# A helical minibinder on the surface of ClpP

## The starting design

The starting design is a 63-residue minibinder that lays two helices against the proteolytic subunit of the ATP-dependent Clp protease (ClpP) from the Terrabacteria group. All structures and binding outcomes described here are computed predictions, and none comes from an experiment.

Target sequence: MNIIPTVIEKSSNKEYAYDLYSRLLEDRIIFLCGEINDYTANIIISELLFLDNKNHEKIYIYINSPGGVITSGMAIYDTIKYIESPVVTIGLGMCASMGAFLLSSGDERFALENTEIMIHQPLGGAQGQATDIKIAAEHIIKLKEKLNKILSKNTKQPLDKIYNDTERDNFLSAQEAMEYGLIDKVIKEN

Starting binder sequence: MTREEKIVQVFEQMRVVYRLARRATVRLLNTDDPEERKRQIRIIRILAALQEGLEKELAELLQ

The predicted pose of the binder on its target:
């Protein structure tokens, strides 16, 4: 996922490389596979904005992600809510943490039957002087509050229930995730 | 074949992967037939693995 912009920058013919890349996106499929960080988020955001500028047909995002950086995942979330194109999220493999959060944020939300979905509060760390550690901790707490409010809205679960259920790793089957309100439908193989 | 020609070939292969993924997705979401669902899920899993491999190939070509 993160290699395509690098290919464009290193190409001797950037216009031609960009044309090849834009042809990949014509089918309106996005693969969000692997860890979420600032680099991968910027790629996904650019793809969403490009597709939305082309037309407003459905965009399909396949999610197989352990999660990652909260602010990166939030940037993807904000972009999904900003664009006019409907976004269909489809979970497979594992959708954990920010991956589960983004899965729950689609306009239509699916998961393959054997997808594992995990919600929990993100873990954070800080280094430096005591004042810097306190500032970082307060920031993480505020981000967690924002995420839990959005999860409460996406699932229609009470906010206090979201806080309780994310206190520890909470692994859900696709069926349990649907019952919880994280997805709309399980795609059953049988 | 040159490095640049290999890069173009990988992009052309990725284009096929994306087109097949779109077709599989539409069939998967619109079918009531369990055997068709099973087939399309297998296809999507194969296509996701192929995409990952093609991205790794691009990374090697850029070294």
């Amino acid at each position: 996922m993160n290699i395509i912009p690098t290919v464009i920058e290193k190409s001797s013919n950037k216009e031609y490389a960009y044309d090849l890349y834009s042809r990949l996106l014509e089918d309106r499929i996005i693969f969000l596979c692997g860890e979420i960080n600032d680099y991968t988020a910027n790629i996904i955001i650019s793809e969403l904005l490009f597709l939305d500028n082309k037309n407003h047909e459905k965009i399909y995002i396949y999610i197989n992600s352990p999660g990652g950086v909260i602010t990166s995942g939030m940037a993807i979330y904000d972009t999904i809510k900003y664009i006019e194109s409907p976004v269909v999220t489809i979970g497979l493999g594992m959708c954990a943490s920010m991956g589960a959060f983004l899965l729950s944020s689609g306009d239509e939300r699916f998961a393959l039957e054997n997808t594992e979905i995990m919600i929990h509060q993100p873990l954070g760390g800080a280094q430096g002087q005591a004042t810097d550690i306190k500032i970082a901790a307060e920031h993480i707490i505020k981000l967690k509050e924002k995420l839990n409010k959005i999860l409460s809205k996406n699932t229609k679960q009470p906010l206090d229930k979201i806080y309780n259920d994310t206190e520890r790793d909470n692994f859900l089957s696709a069926q349990e995730a649907m019952e919880y309100g994280l997805i709309d439908k399980v795609i059953k193989e049988n | 074949m040159t490095r640049e020609e290999k890069i173009v070939q990988v992009f052309e292969q990725m284009r096929v992967v994306y087109r097949l993924a779109r077709r599989a997705t539409v069939r998967l979401l619109n079918t009531d037939d369990p055997e068709e669902r099973k087939r399309q899920i297998r296809i999507i899993r194969i296509l996701a693995a192929l995409q990952e491999g093609l991205e790794k190939e691009l990374a090697e070509l850029l070294q």

Along helix 1, binder residues F11, M14 and Y18 cover a hydrophobic surface formed by target I4, V7, L20, L24, I29 and F31. Further on, binder R22 hydrogen-bonds to the backbone of target D27, and binder T25 meets target Y60 and Y62. Helix 2 begins beside the target's C-terminal tail, I187 to N190, and runs back to its N-terminal helix, around I3 and V7. Each mutant is made from the best design so far and compared with it.

## The two ends of helix 2

The first mutant swaps P to G at position 34, and predicted binding is essentially unchanged. At the start of helix 2, the proline rests against target N190, whereas glycine only grazes target E189 and N190. The ring's contact with the tip of the target chain therefore seems to contribute little. The starting design stays in place.

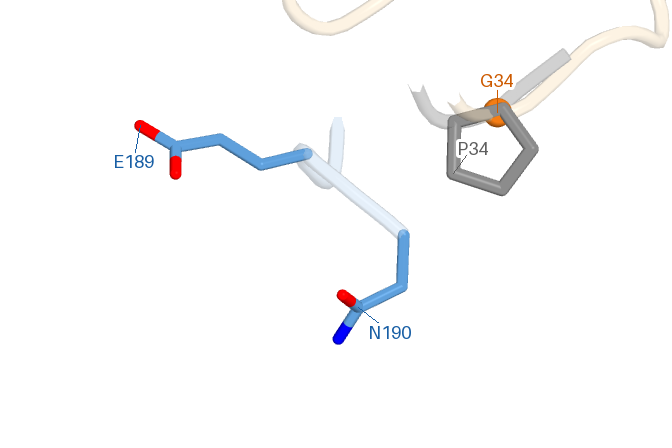
P to G at position 34 beside target E189 and N190, with the old side chain in gray, the new residue in orange and target residues in blue. Only one of the repeated predictions is pictured each time, with dashes for its possible hydrogen bonds; only those that persist from model to model count as bonds in the text.

With L to H at position 62, the design ranks about the same. Leucine at this end of helix 2 touches target I3, T6, V7 and K10, while the more polar histidine keeps only V7. Broad coverage of this patch appears dispensable, but the swap offers no advantage and is not kept.

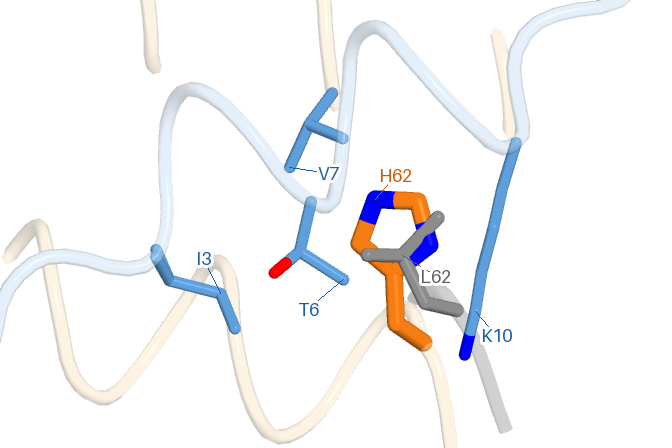
L to H at position 62, with target I3, T6, V7 and K10.

Swapping R to D at position 37 reduces predicted binding. Arginine lies along target I187 and donates a hydrogen bond to the backbone of target K188; the short, negative aspartate hardly reaches K188. Losing that hold on the tail probably explains the result, despite new contacts elsewhere from binder R15 and R19 to target E26 and D27, respectively. The binder retains R37.

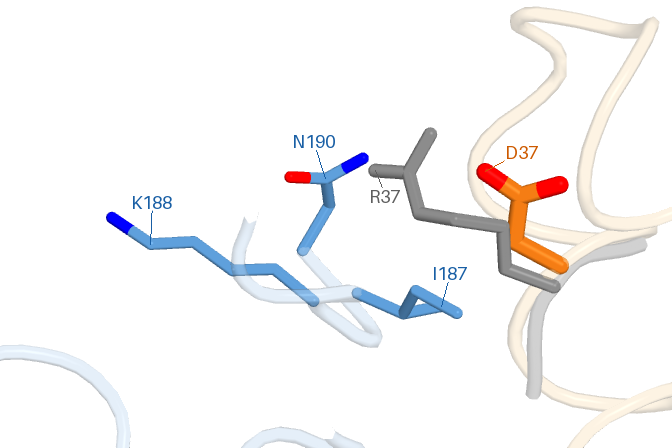
R to D at position 37, with target I187, K188 and N190.

## Hydrophobic contacts along both helices

Predicted affinity rises with R to I at position 15. In helix 1, the arginine contacts target L24 but brings its positive charge close to target R23. Isoleucine sits against both residues without that repulsion, and binder R19 now forms a salt bridge with target D27. Relief of the like-charge pairing is a plausible cause, perhaps helped by the added contacts. This mutant becomes the best design so far.

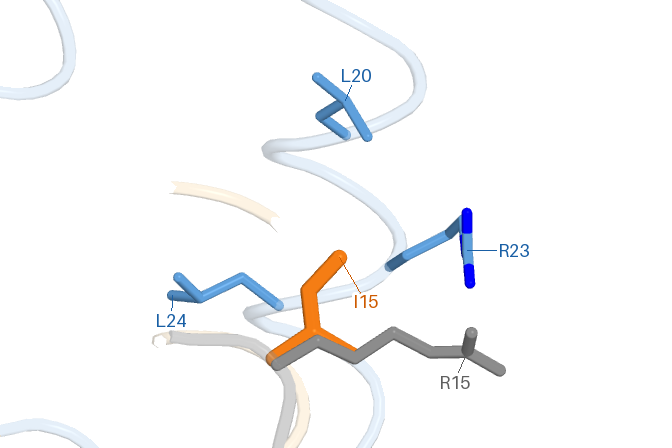
R to I at position 15, with target L20, R23 and L24.

The mutant carrying I to L at position 41 ranks far worse. Both isomers contact target L112, I187 and E189 from helix 2, and binder V26 even gains a contact with target Y60, so the contacts do not explain the loss. The site may be sensitive to where the side chain branches. Isoleucine stays.

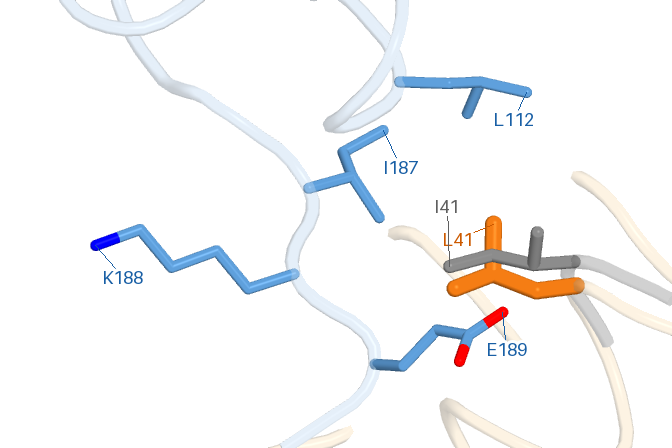
I to L at position 41, with target L112, I187, K188 and E189.

Changing A to T at position 48 makes no appreciable difference to predicted binding. From the middle of helix 2, either residue only brushes target F31 and L92. Threonine's extra methyl and hydroxyl groups apparently find nothing useful to do, and alanine is retained.

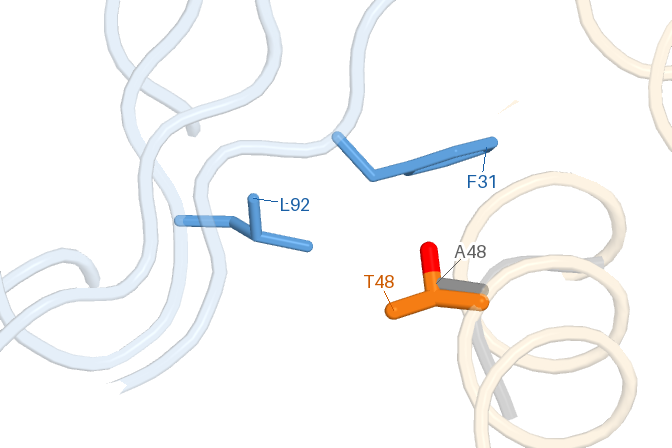
A to T at position 48, with target F31 and L92.

A swap of V to I at position 8 scores about level with the best design so far. Both side chains, early in helix 1, lean on target Y16 and L20. Valine seems to supply enough hydrophobic surface already, and it remains.

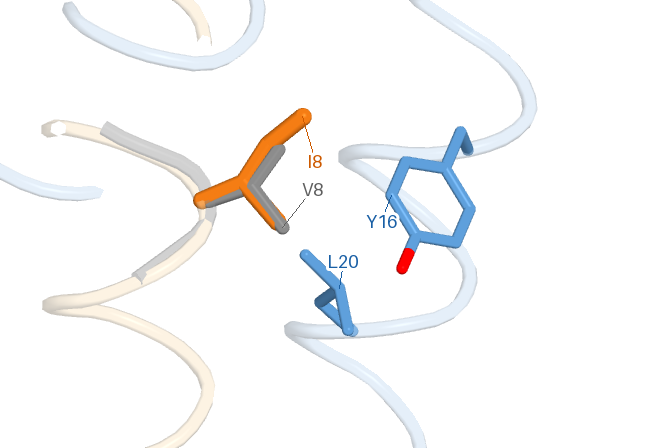
V to I at position 8, with target Y16 and L20.

## The target strand bearing I29 and F31

With Q to N at position 51, predicted binding is improved. The helix 2 side chain keeps its amide, shortens by a methylene and continues to touch target F31. Elsewhere, binder R19 gains a salt bridge to target E26. That may contribute, but the local contacts offer no clear explanation. The swap is carried forward alongside binder I15.

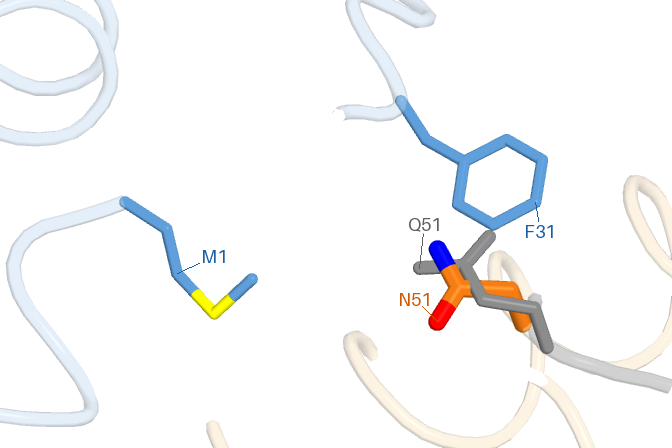
Q to N at position 51, with target M1 and F31.

The next mutant, Y to H at position 18, scores above the best design so far. Like tyrosine, histidine sets a flat ring from helix 1 against target L24, I29 and F31, but it also hydrogen-bonds to the backbone of I29. Satisfying a polar backbone group while preserving the packing is a likely source of the gain. A salt bridge also appears between binder E12 and target R23. H18 joins I15 and N51 in the binder.

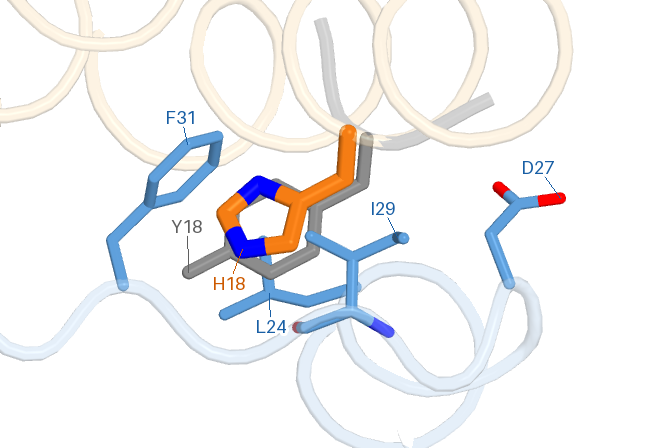
Y to H at position 18, with target L24, D27, I29 and F31.

## The target's termini

Predicted affinity holds steady after K to R at position 38. Lysine, early in helix 2, scarcely meets target E189. Arginine lies against that residue and hydrogen-bonds to its backbone and to target N190. Such bonds may be worth little at a chain end that is probably mobile and exposed to competing water. The swap is not adopted.

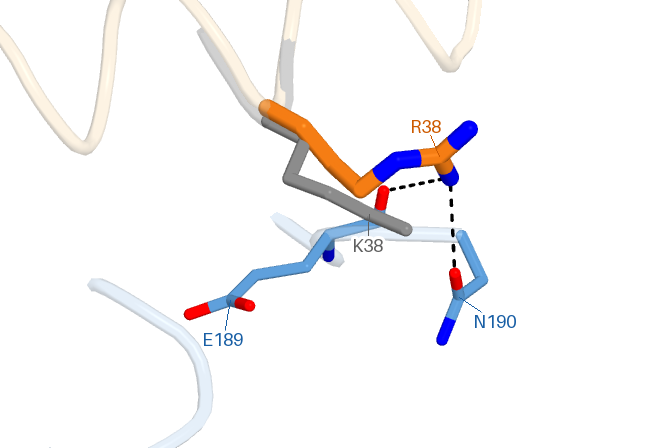
K to R at position 38, with target E189 and N190.

Exchanging L to W at position 62 leaves the ranking much as it was. In the current design, leucine touches target I3, T6 and V7, and its backbone hydrogen-bonds to target K10. Tryptophan spreads over the same residues. Together with the histidine mutant, this suggests a position that tolerates quite different side chains. Leucine is kept.

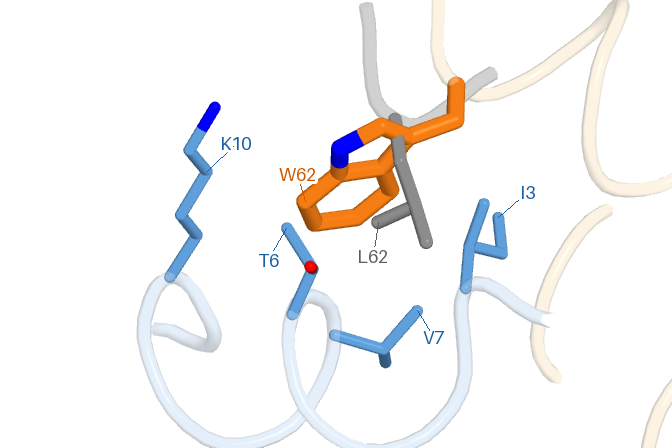
L to W at position 62, with target I3, T6, V7 and K10.

## The target's sheet and adjoining tail

On swapping T to F at position 25, predicted affinity falls sharply. Threonine in helix 1 fits against target Y60 and hydrogen-bonds to target Y62. Phenylalanine cannot make that bond, although it reaches target Y60, V88, I90, F110 and I187. Other contacts shift too: binder A21 leaves target I29, and binder R19 loses a backbone hydrogen bond to target D27. The bulky ring probably disturbs the seating of the helix as well as removing a polar anchor. The binder keeps T25.

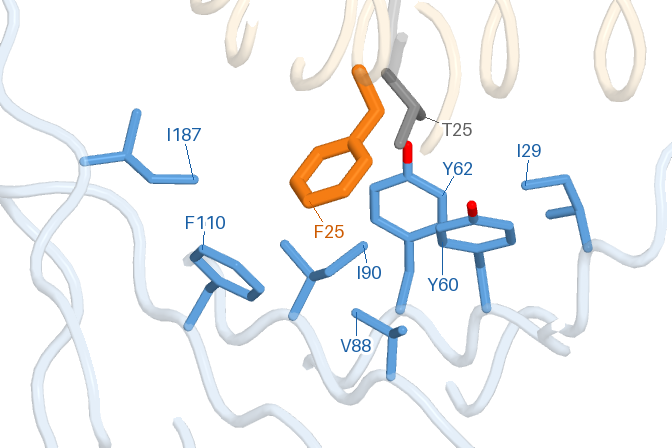
T to F at position 25, with target I29, Y60, Y62, V88, I90, F110 and I187.

The mutant with R to K at position 37 ranks on a par with the best design so far. Lysine gives up arginine's contact with target I187 and its hydrogen bond to the target K188 backbone, and only skims K188 and E189. The salt bridge from binder E12 to target R23 also disappears. This revises the reading of the aspartate mutant, which loses the same local contacts but ranks worse, albeit in an earlier design. Charge near target E189, or side-chain length, may matter more than the hydrogen bond itself. Arginine remains.

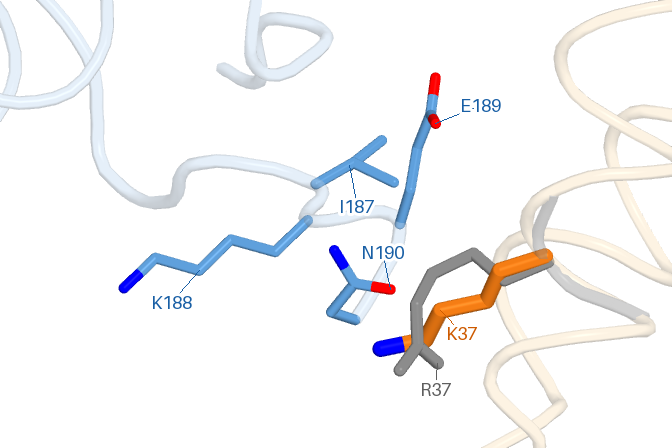
R to K at position 37, with target I187, K188, E189 and N190.

## Helix 2 near target F31 and I3

Swapping N to Q at position 51 restores the starting residue and leaves predicted binding about the same. Either amide contacts target F31, and the bridge between binder E12 and target R23 is again lost without evident cost. Asparagine's earlier advantage does not show now that binder H18 is present, so it may depend on the surrounding sequence. The binder continues with N51.

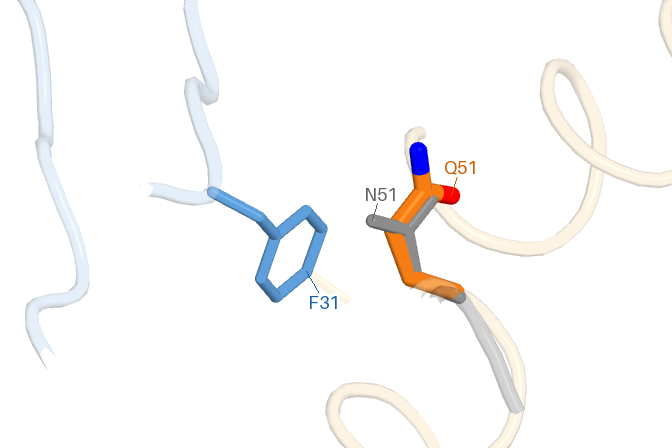
N to Q at position 51, with target F31.

With E to P at position 55, the mutant scores below the best design so far. Neither residue engages the target much: glutamate makes a glancing contact with target F31, and proline with target I3. Binder E12 loses its salt bridge, but that also happens in mutants whose ranking is unchanged. A likelier cause is strain in helix 2, since proline lacks the backbone amide hydrogen that helical hydrogen bonding requires. The swap is discarded.

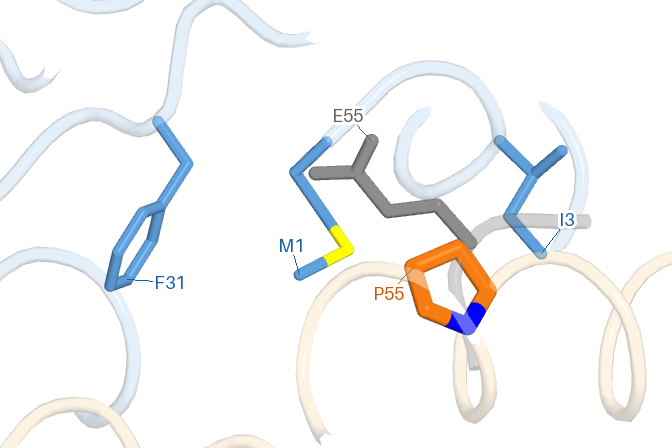
E to P at position 55, with target M1, I3 and F31.

## The interface as a whole

The best design overall combines R to I at position 15, Y to H at position 18 and Q to N at position 51. It ranks far better than the starting design, and its interface is predicted with confidence.

Final binder sequence: MTREEKIVQVFEQMIVVHRLARRATVRLLNTDDPEERKRQIRIIRILAALNEGLEKELAELLQ

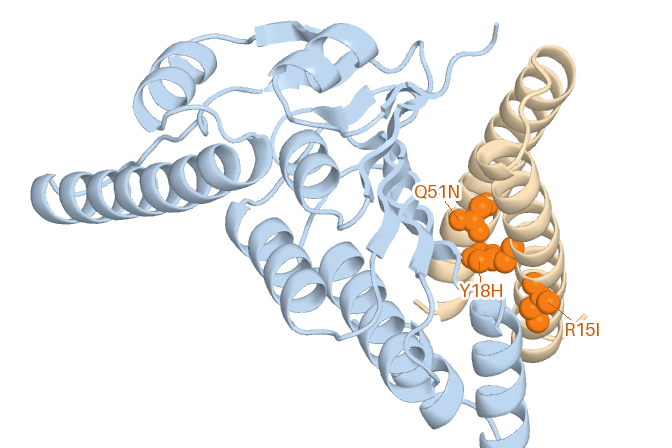
The whole final complex, with the target in pale blue, the binder in pale orange and the side chains that differ from the start as orange spheres.

The predictions favor a binder that covers the hydrophobic surface around target L24, I29 and F31 while satisfying nearby polar groups. On helix 1, this means an uncharged, hydrophobic residue at position 15 beside target R23, a histidine at 18 that can bond to the target backbone, and a small hydrogen-bonding residue such as threonine at 25. Binder F11 and R22 also sit in the modelled interface, though no swap tests their importance.

On helix 2, the predictions favor isoleucine at position 41 and a long, positive side chain at 37. Asparagine suits position 51, although glutamine does about as well in the final design. Binder positions 8, 34, 38, 48 and 62 accept the alternatives tried without benefit. The choices to avoid, on these predictions, are arginine at 15, a bulky ring at 25, aspartate at 37, leucine at 41 and proline within the helix at 55.